The target was the phenylalanine--tRNA ligase alpha subunit from Pseudomonadota.

Target sequence: MSQLAELVASATAAIDGATDIAALDAVRVEYLGKKGHLTLQMTTLRELPAEERPAAGAVINEAKQQVTERLNARKDALEAAVLNARLAEETIDVSLPGRRIENGGLHPVTRTHGSH

Starting minibinder sequence: SMPEMLARLKNQLIGGLYSRQVELIERLMRRPDELGEEEDTAASEELGRLNVRAVRLVKAAQSMDEARAIFRDGVAKMDAVAA

Computed backbone of the complex, before any changes:
């Protein structure tokens, strides 16, 4: 099991375990930041013979791209959840004032009976 | 032969792209953390994307002149991200 494969698995688990945007950003910095675990793997290329660097570099960059894509997808999901929570709260606020403004034809029984 | 010369040039250029990426990553590492760590993280990720694309384009090049042009463009784009 290579160290790179272990880092990708660790990053994947950390991404999947992040429950809010702040936690996810901390994972991004830890693995992909300028001193992140995957970023540091790139600097090991200097220790390889020149002929081996293209293949090793490709593997490392592909791993970074894979983790980045997973991070972005998780971020989009978490942001959607935050937006949906705000919209639900806003909708509740609007319905409270609307319920107190009497509309002569609108009645709670109507809502119970066939509001669809 | 010309095919052998092109293949050798491609290997040299691809190696150069990775070497430049490492140089730029190390430059980002030397920046003080309090002066934009989020921007430096984004730059590090963008360097990776640019390099993967540049390597792919070099591999697909059909002439030495095309490969060299792709290399120069890739280096210029990576330099700009880490500026």
């Amino acid at each position: 099991m290579s160290q790179l494969a272990e880092l990708v698995a660790s990053a994947t688990a950390a991404i999947d375990g992040a429950t809010d945007i702040a936690a996810l950003d901390a994972v991004r910095v830890e693995y992909l930041g300028k001193k992140g675990h995957l970023t540091l793997q790139m600097t090991t290329l200097r220790e390889l013979p020149a002929e081996e660097r293209p293949a090793a570099g490709a593997v490392i960059n592909e791993a970074k791209q894979q983790v980045t894509e997973r991070l972005n997808a998780r971020k989009d999901a978490l942001e959607a959840a935050v937006l949906n929570a705000r919209l639900a709260e806003e909708t509740i606020d609007v319905s409270l004032p609307g319920r107190r403004i009497e509309n002569g034809g609108l009645h709670p029984v109507t809502r119970t009976h066939g509001s669809h | 032969s010309m095919p052998e010369m092109l293949a050798r040039l491609k290997n040299q250029l691809i190696g150069g792209l990775y070497s430049r990426q490492v140089e730029l990553i190390e430059r980002l590492m030397r920046r003080p953390d309090e002066l934009g760590e989020e921007e430096d993280t984004a730059a590090s990720e963008e360097l990776g994307r640019l390099n993967v694309r540049a390597v792919r384009l070099v591999k697909a090049a059909q002439s030495m002149d095309e490969a060299r042009a792709i290399f120069r463009d890739g280096v210029a784009k990576m330099d700009a991200v880490a500026a």

Nothing was measured in the laboratory: every structure and outcome was a computed prediction.

## Variant 1: R49N

R49N, in the binder's second helix, left predicted binding about the same. The arginine had only grazed target Q65 and T68, and the asparagine grazed Q65 alone, so there was probably little to lose. The starting sequence remained the working design.

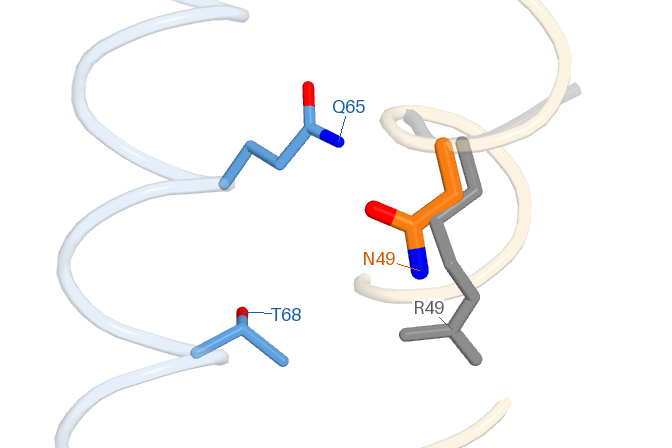
R49N is shown near target Q65 and T68, with the old side chain in gray, the new one in orange and target residues in blue. Only one of the repeated predictions is pictured each time, with dashes for its possible hydrogen bonds; the text goes by what most predictions agree on, which may be fewer bonds.

## Variant 2: D33E

The loop mutation D33E was computed to be neutral and was not kept. The longer acid formed a salt bridge with target K35 in place of K34, apparently an even exchange between neighboring lysines.

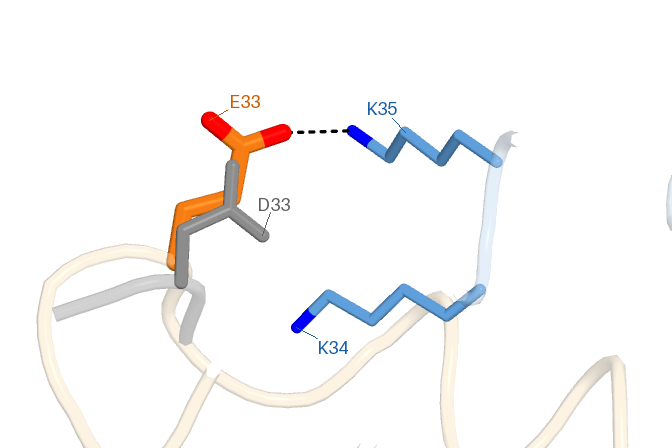
D33E is shown with target K34 and K35.

## Variant 3: R49L

R49L came out level with the working design in the prediction and was set aside. Leucine, like asparagine, only brushed target Q65. Charged, polar and hydrophobic side chains had thus fared alike, suggesting that this position contributed little.

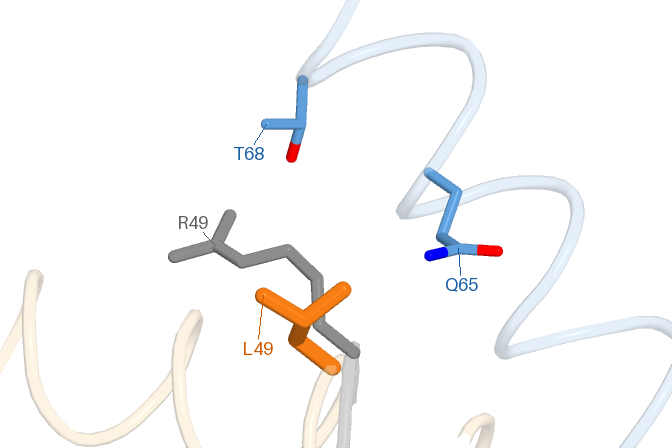
R49L is shown near target Q65 and T68.

## Variant 4: D40F

D40F, in the second helix, was predicted to bind more tightly and became the working design. The aspartate had formed a salt bridge with target K34, whereas the phenylalanine lay against G33, K34 and T39. A ring can cover the backbone exposed at a glycine and the aliphatic stem of a lysine, which may have outweighed the lost charge pair.

Nearby, binder L35 and E37 gained hydrogen bonds to target K34 as binder R31 lost its own. Binder I25 and M29 parted from target T39 and L40, respectively.

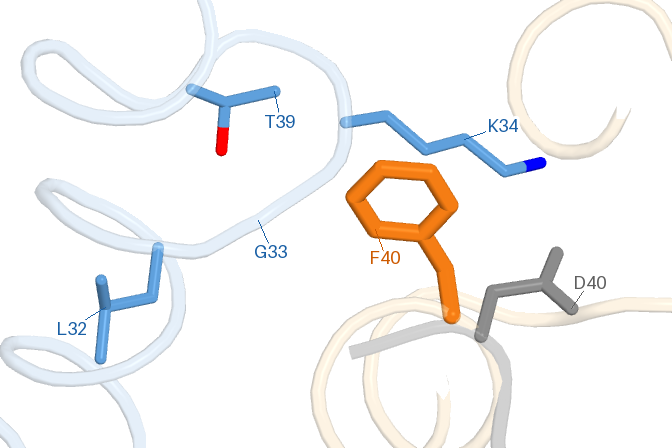
D40F is shown with target L32, G33, K34 and T39.

## Variant 5: E38A

E38A made no appreciable difference to the prediction and was not retained. Neither side chain held a lasting contact with the target from this second-helix position.

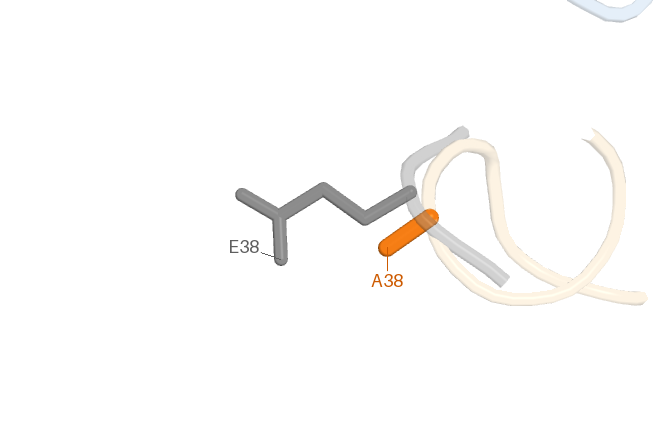
E38A is shown with no target residue close enough to be drawn.

## Variant 6: G15F/E37H

The pair G15F/E37H was computed to be unfavorable and was dropped. In the first helix, F15 reached target A50 and R53, where glycine had only skimmed P54. In the second, H37 still touched target V29 but lost the glutamate's packing against K34 and its hydrogen bond to that residue's backbone. Binder V22 also left target T43. The lost hold on K34 was a plausible cause, but the two mutations' effects could not be separated.

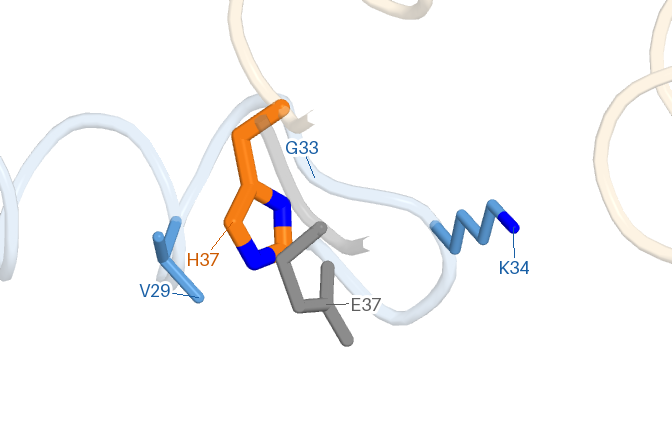
E37H is shown with target V29, G33 and K34.

## Variant 7: E45N

E45N, in the second helix, came out ahead in the prediction and was carried forward. The glutamate had paired with target R28 and rested against T68, whereas the asparagine only grazed T68. Meanwhile, binder T41 gained a hydrogen bond to target R28. A shorter, neutral side chain may have freed the arginine for this partner, since the contacts at position 45 alone did not explain the gain.

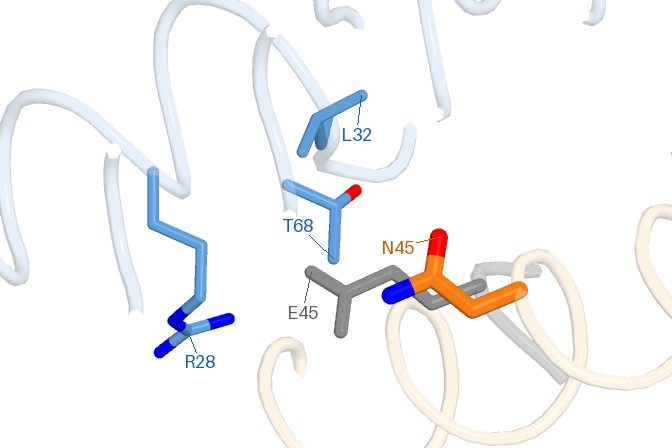
E45N is shown with target R28, L32 and T68.

## Variant 8: E34G/G48D

With E34G/G48D, the design was about as likely to bind, by the model, and neither mutation was kept. The loop glycine gave up a faint contact with target K34, while D48 in the second helix formed a salt bridge with target K64. First-helix losses may have offset that bridge: binder Y18 and I25 no longer rested on target A58 and M42, and binder Q21 lost its hydrogen bond to target N61.

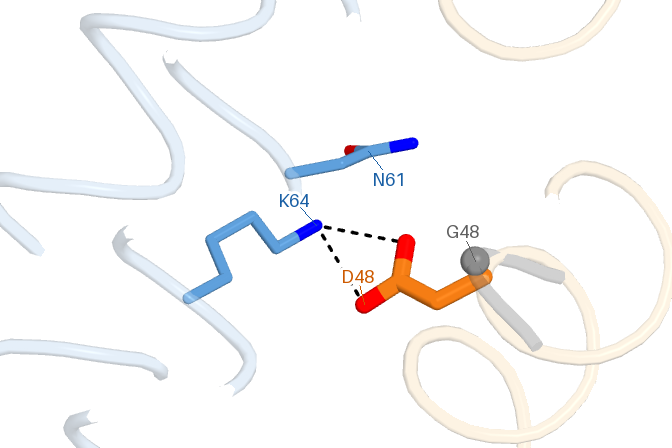
G48D is shown with target N61 and K64.

## Variant 9: V22R/I25Y

V22R/I25Y, in the first helix, was predicted to bind far more weakly and was rejected. The valine had nestled against target M42, T43 and L45, whereas the arginine lay along L45 and the like-charged R46. Y25 kept the isoleucine's contact with target M42, added T39 and hydrogen-bonded to K64. Binder Y18 lost its hydrogen bond to the backbone of target A58. Added bulk or charge repulsion may have unsettled the helix, though neither mutation was tested alone.

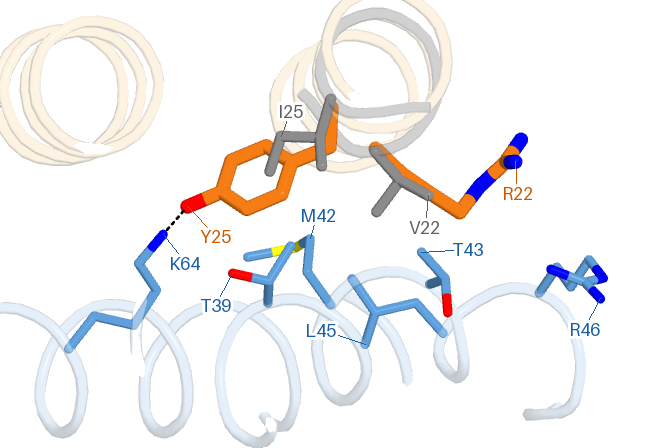
V22R/I25Y is shown with target T39, M42, T43, L45, R46 and K64.

## Variant 10: V22F

V22F fell behind in the prediction, so valine stayed. The ring kept target M42 and L45, lost T43 and extended to G57, I60 and N61. However, binder Q21 lost contact with target M42, and binder Y18 and T41 lost hydrogen bonds to the target backbone at A58 and L32. Together with the preceding variant, this suggested that a large residue at position 22 fitted only at the expense of other contacts.

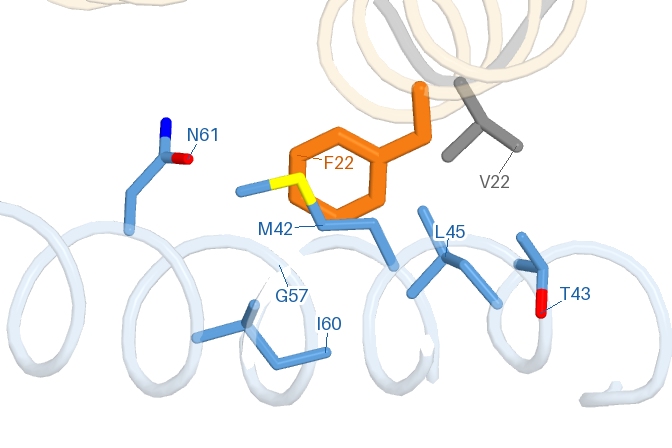
V22F is shown with target M42, T43, L45, G57, I60 and N61.

## Variant 11: N45T/V52Q

The computed effect of N45T/V52Q was negligible, and the working design stood. Threonine skimmed target T68 much as asparagine had. Further along the second helix, Q52 made fuller contact with target N61 than valine had and hydrogen-bonded to Q65, without evident net benefit.

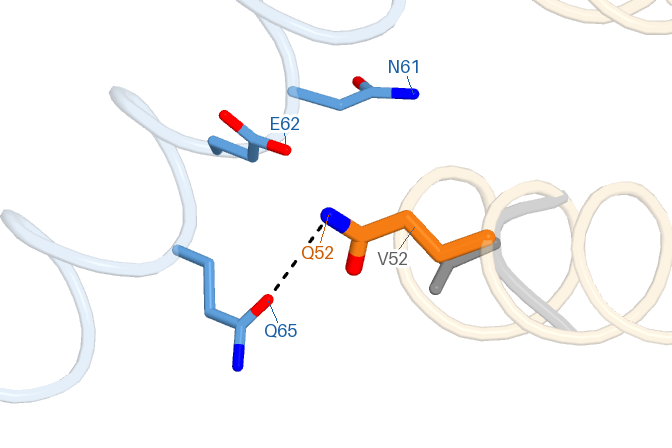
V52Q is shown with target N61, E62 and Q65.

## Variant 12: Q21W

Q21W made the design much less likely to bind, by the model, and was discarded. From the first helix, the glutamine had leaned on target M42 and hydrogen-bonded to N61. Tryptophan touched M42, L45 and N61 but lacked that bond. Binder T41 also lost its bond to the backbone of target L32, although binder N45 gained one to target K64. The site appeared to suit a slender polar side chain better than a bulky ring.

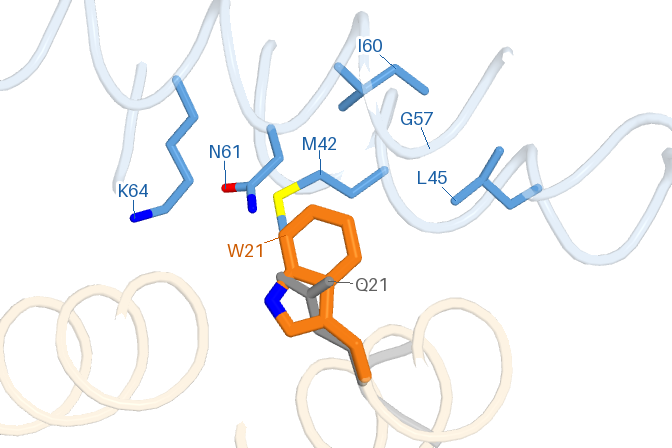
Q21W is shown with target M42, L45, G57, I60, N61 and K64.

## Variant 13: G15S

G15S was computed to be favorable and entered the working design. Where glycine had scarcely reached target P54, serine sat against it and hydrogen-bonded to the backbone of A50. Binder E38 also came to rest on target R28. The small hydroxyl probably satisfied an exposed backbone group without crowding it, and replacing glycine may have steadied the helix.

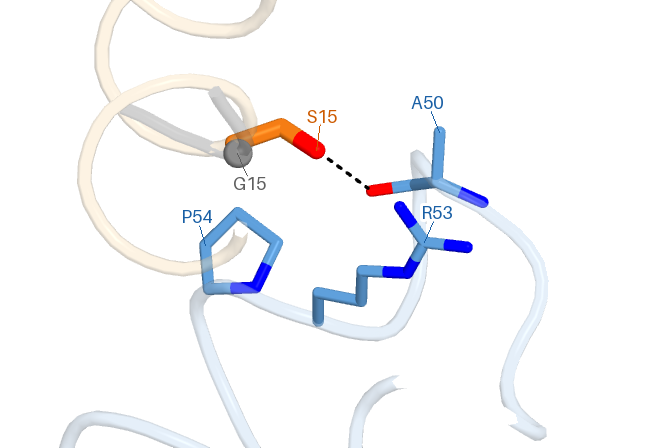
G15S is shown with target A50, R53 and P54.

## Variant 14: M29Q

M29Q, at the end of the first helix, left predicted binding essentially unchanged and was not adopted. The methionine's contact with target T43 gave way to a hydrogen bond with the backbone of K34, and binder Y18 gained contact with target M42. The two arrangements seemed to be of similar value.

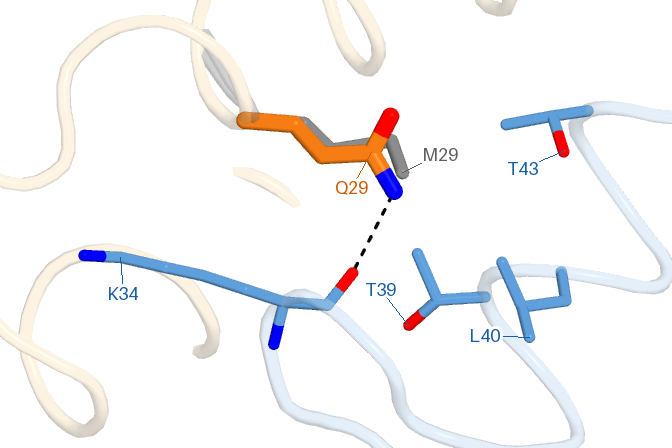
M29Q is shown with target K34, T39, L40 and T43.

## Variant 15: E38A

In the updated working design, E38A was again neutral in the prediction and was left out. The glutamate now lay against target R28, which alanine hardly reached, so that contact appeared dispensable.

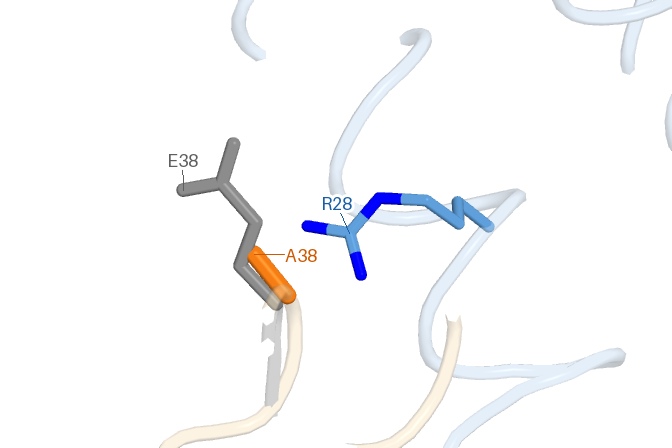
E38A is shown with target R28.

## Variant 16: Y18H

Weaker binding was predicted for Y18H, in the first helix, and it was not kept. The tyrosine had spread across target L45, P54, G57 and A58. Histidine hydrogen-bonded to the backbone of P54 and A58 but covered only P54 and G57. Binder M29 and E38 also lost their contacts with target T43 and R28. The polar bonds apparently could not replace a larger, more hydrophobic ring.

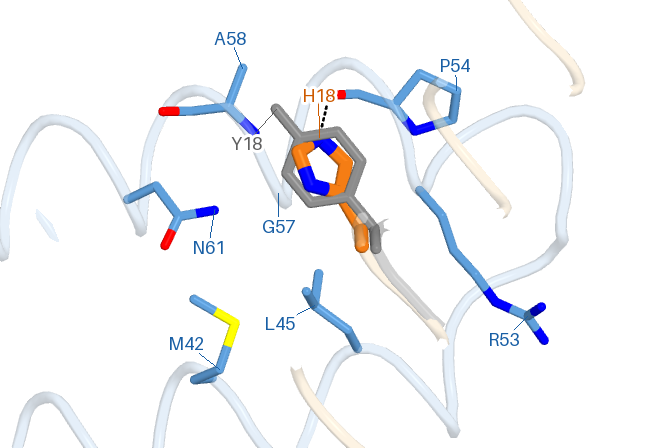
Y18H is shown with target M42, L45, R53, P54, G57, A58 and N61.

## Variant 17: Y18F

Y18F drew level with the working design in the prediction, and tyrosine was retained. Phenylalanine preserved the contacts with target L45, P54, G57 and A58 and added M42. Read alongside Y18H, this implied that the six-membered ring mattered more than the hydroxyl.

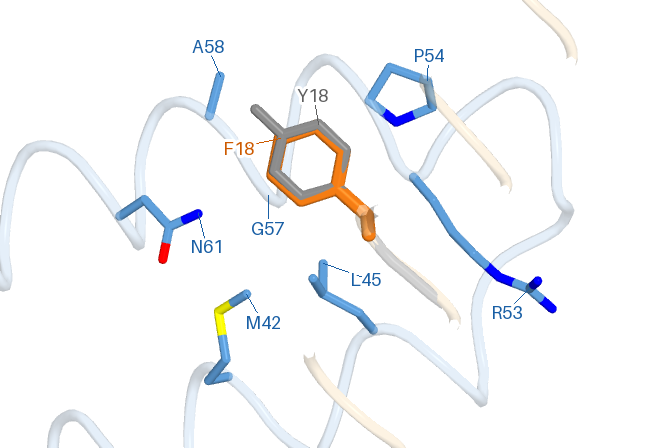
Y18F is shown with target M42, L45, R53, P54, G57, A58 and N61.

## Variant 18: I14L/V52T

I14L/V52T was more likely to bind, by the model, and both mutations were carried forward. In the first helix, leucine rested on target P54 as isoleucine had; in the second, threonine only brushed target N61, like valine. The contacts did not explain the gain, and neither mutation could be credited alone.

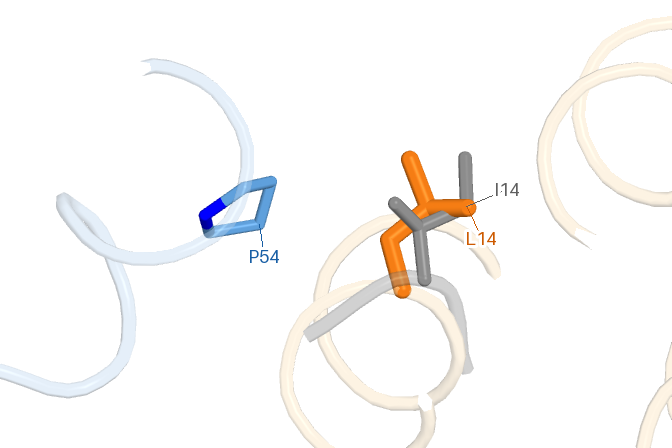
I14L is shown with target P54.

## Variant 19: L14F

L14F brought no clear change in predicted binding, so leucine remained. The ring met target P54 as leucine had. Binder V22 gained contact with target R46, while binder S15 and Y18 lost their packing against target P54 and L45, respectively.

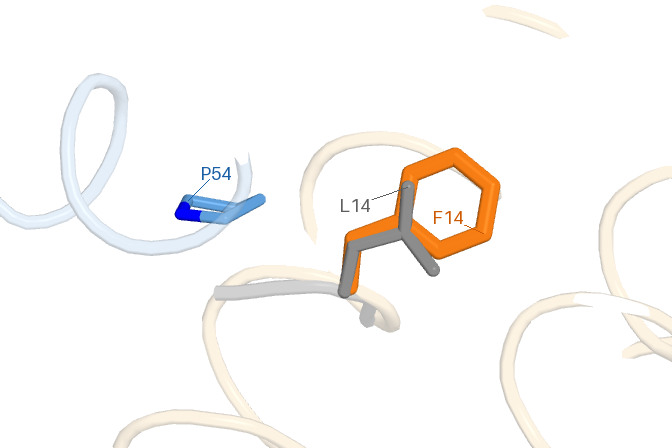
L14F is shown with target P54.

## The final design and the target's preferences

The best design overall was that of variant 18, which carried I14L/G15S/D40F/E45N/V52T and came out far ahead of the starting sequence in the prediction. Its interface was modelled with confidence.

Final sequence: SMPEMLARLKNQLLSGLYSRQVELIERLMRRPDELGEEEFTAASNELGRLNTRAVRLVKAAQSMDEARAIFRDGVAKMDAVAA

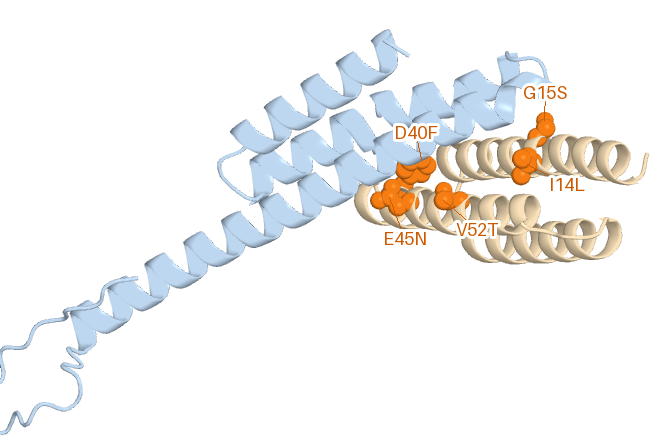
The final complex is shown with the target in pale blue, the binder in pale orange and the side chains that differ from the start as orange spheres.

On the binder's first helix, the predictions favored a hydrophobic residue at position 14 against target P54, a small hydrogen-bonding residue at 15 by target A50, and tyrosine or phenylalanine at 18 across target L45, P54, G57 and A58. They also favored glutamine at 21 to bond with target N61, and compact valine at 22 against target M42, T43 and L45. Binder S19, I25 and E26 completed this face, with a hydrogen bond to target R53, packing against M42 and a salt bridge to R46, respectively.

On the second helix, the predictions favored an aromatic ring at 40 over target G33, K34 and T39, and a short, neutral polar residue at 45, where asparagine hydrogen-bonded to target T68 in the final model. Binder L35, in the preceding loop, and E37 held target K34, while binder T41 bonded to target R28 and L32, and binder S44 to target K64.

The changes tried at binder positions 29, 33, 38 and 49 mattered little. The predictions argued against large rings at 21 or 22, histidine at 18, and the pairs V22R/I25Y and G15F/E37H, each of which made new contacts while giving up established ones.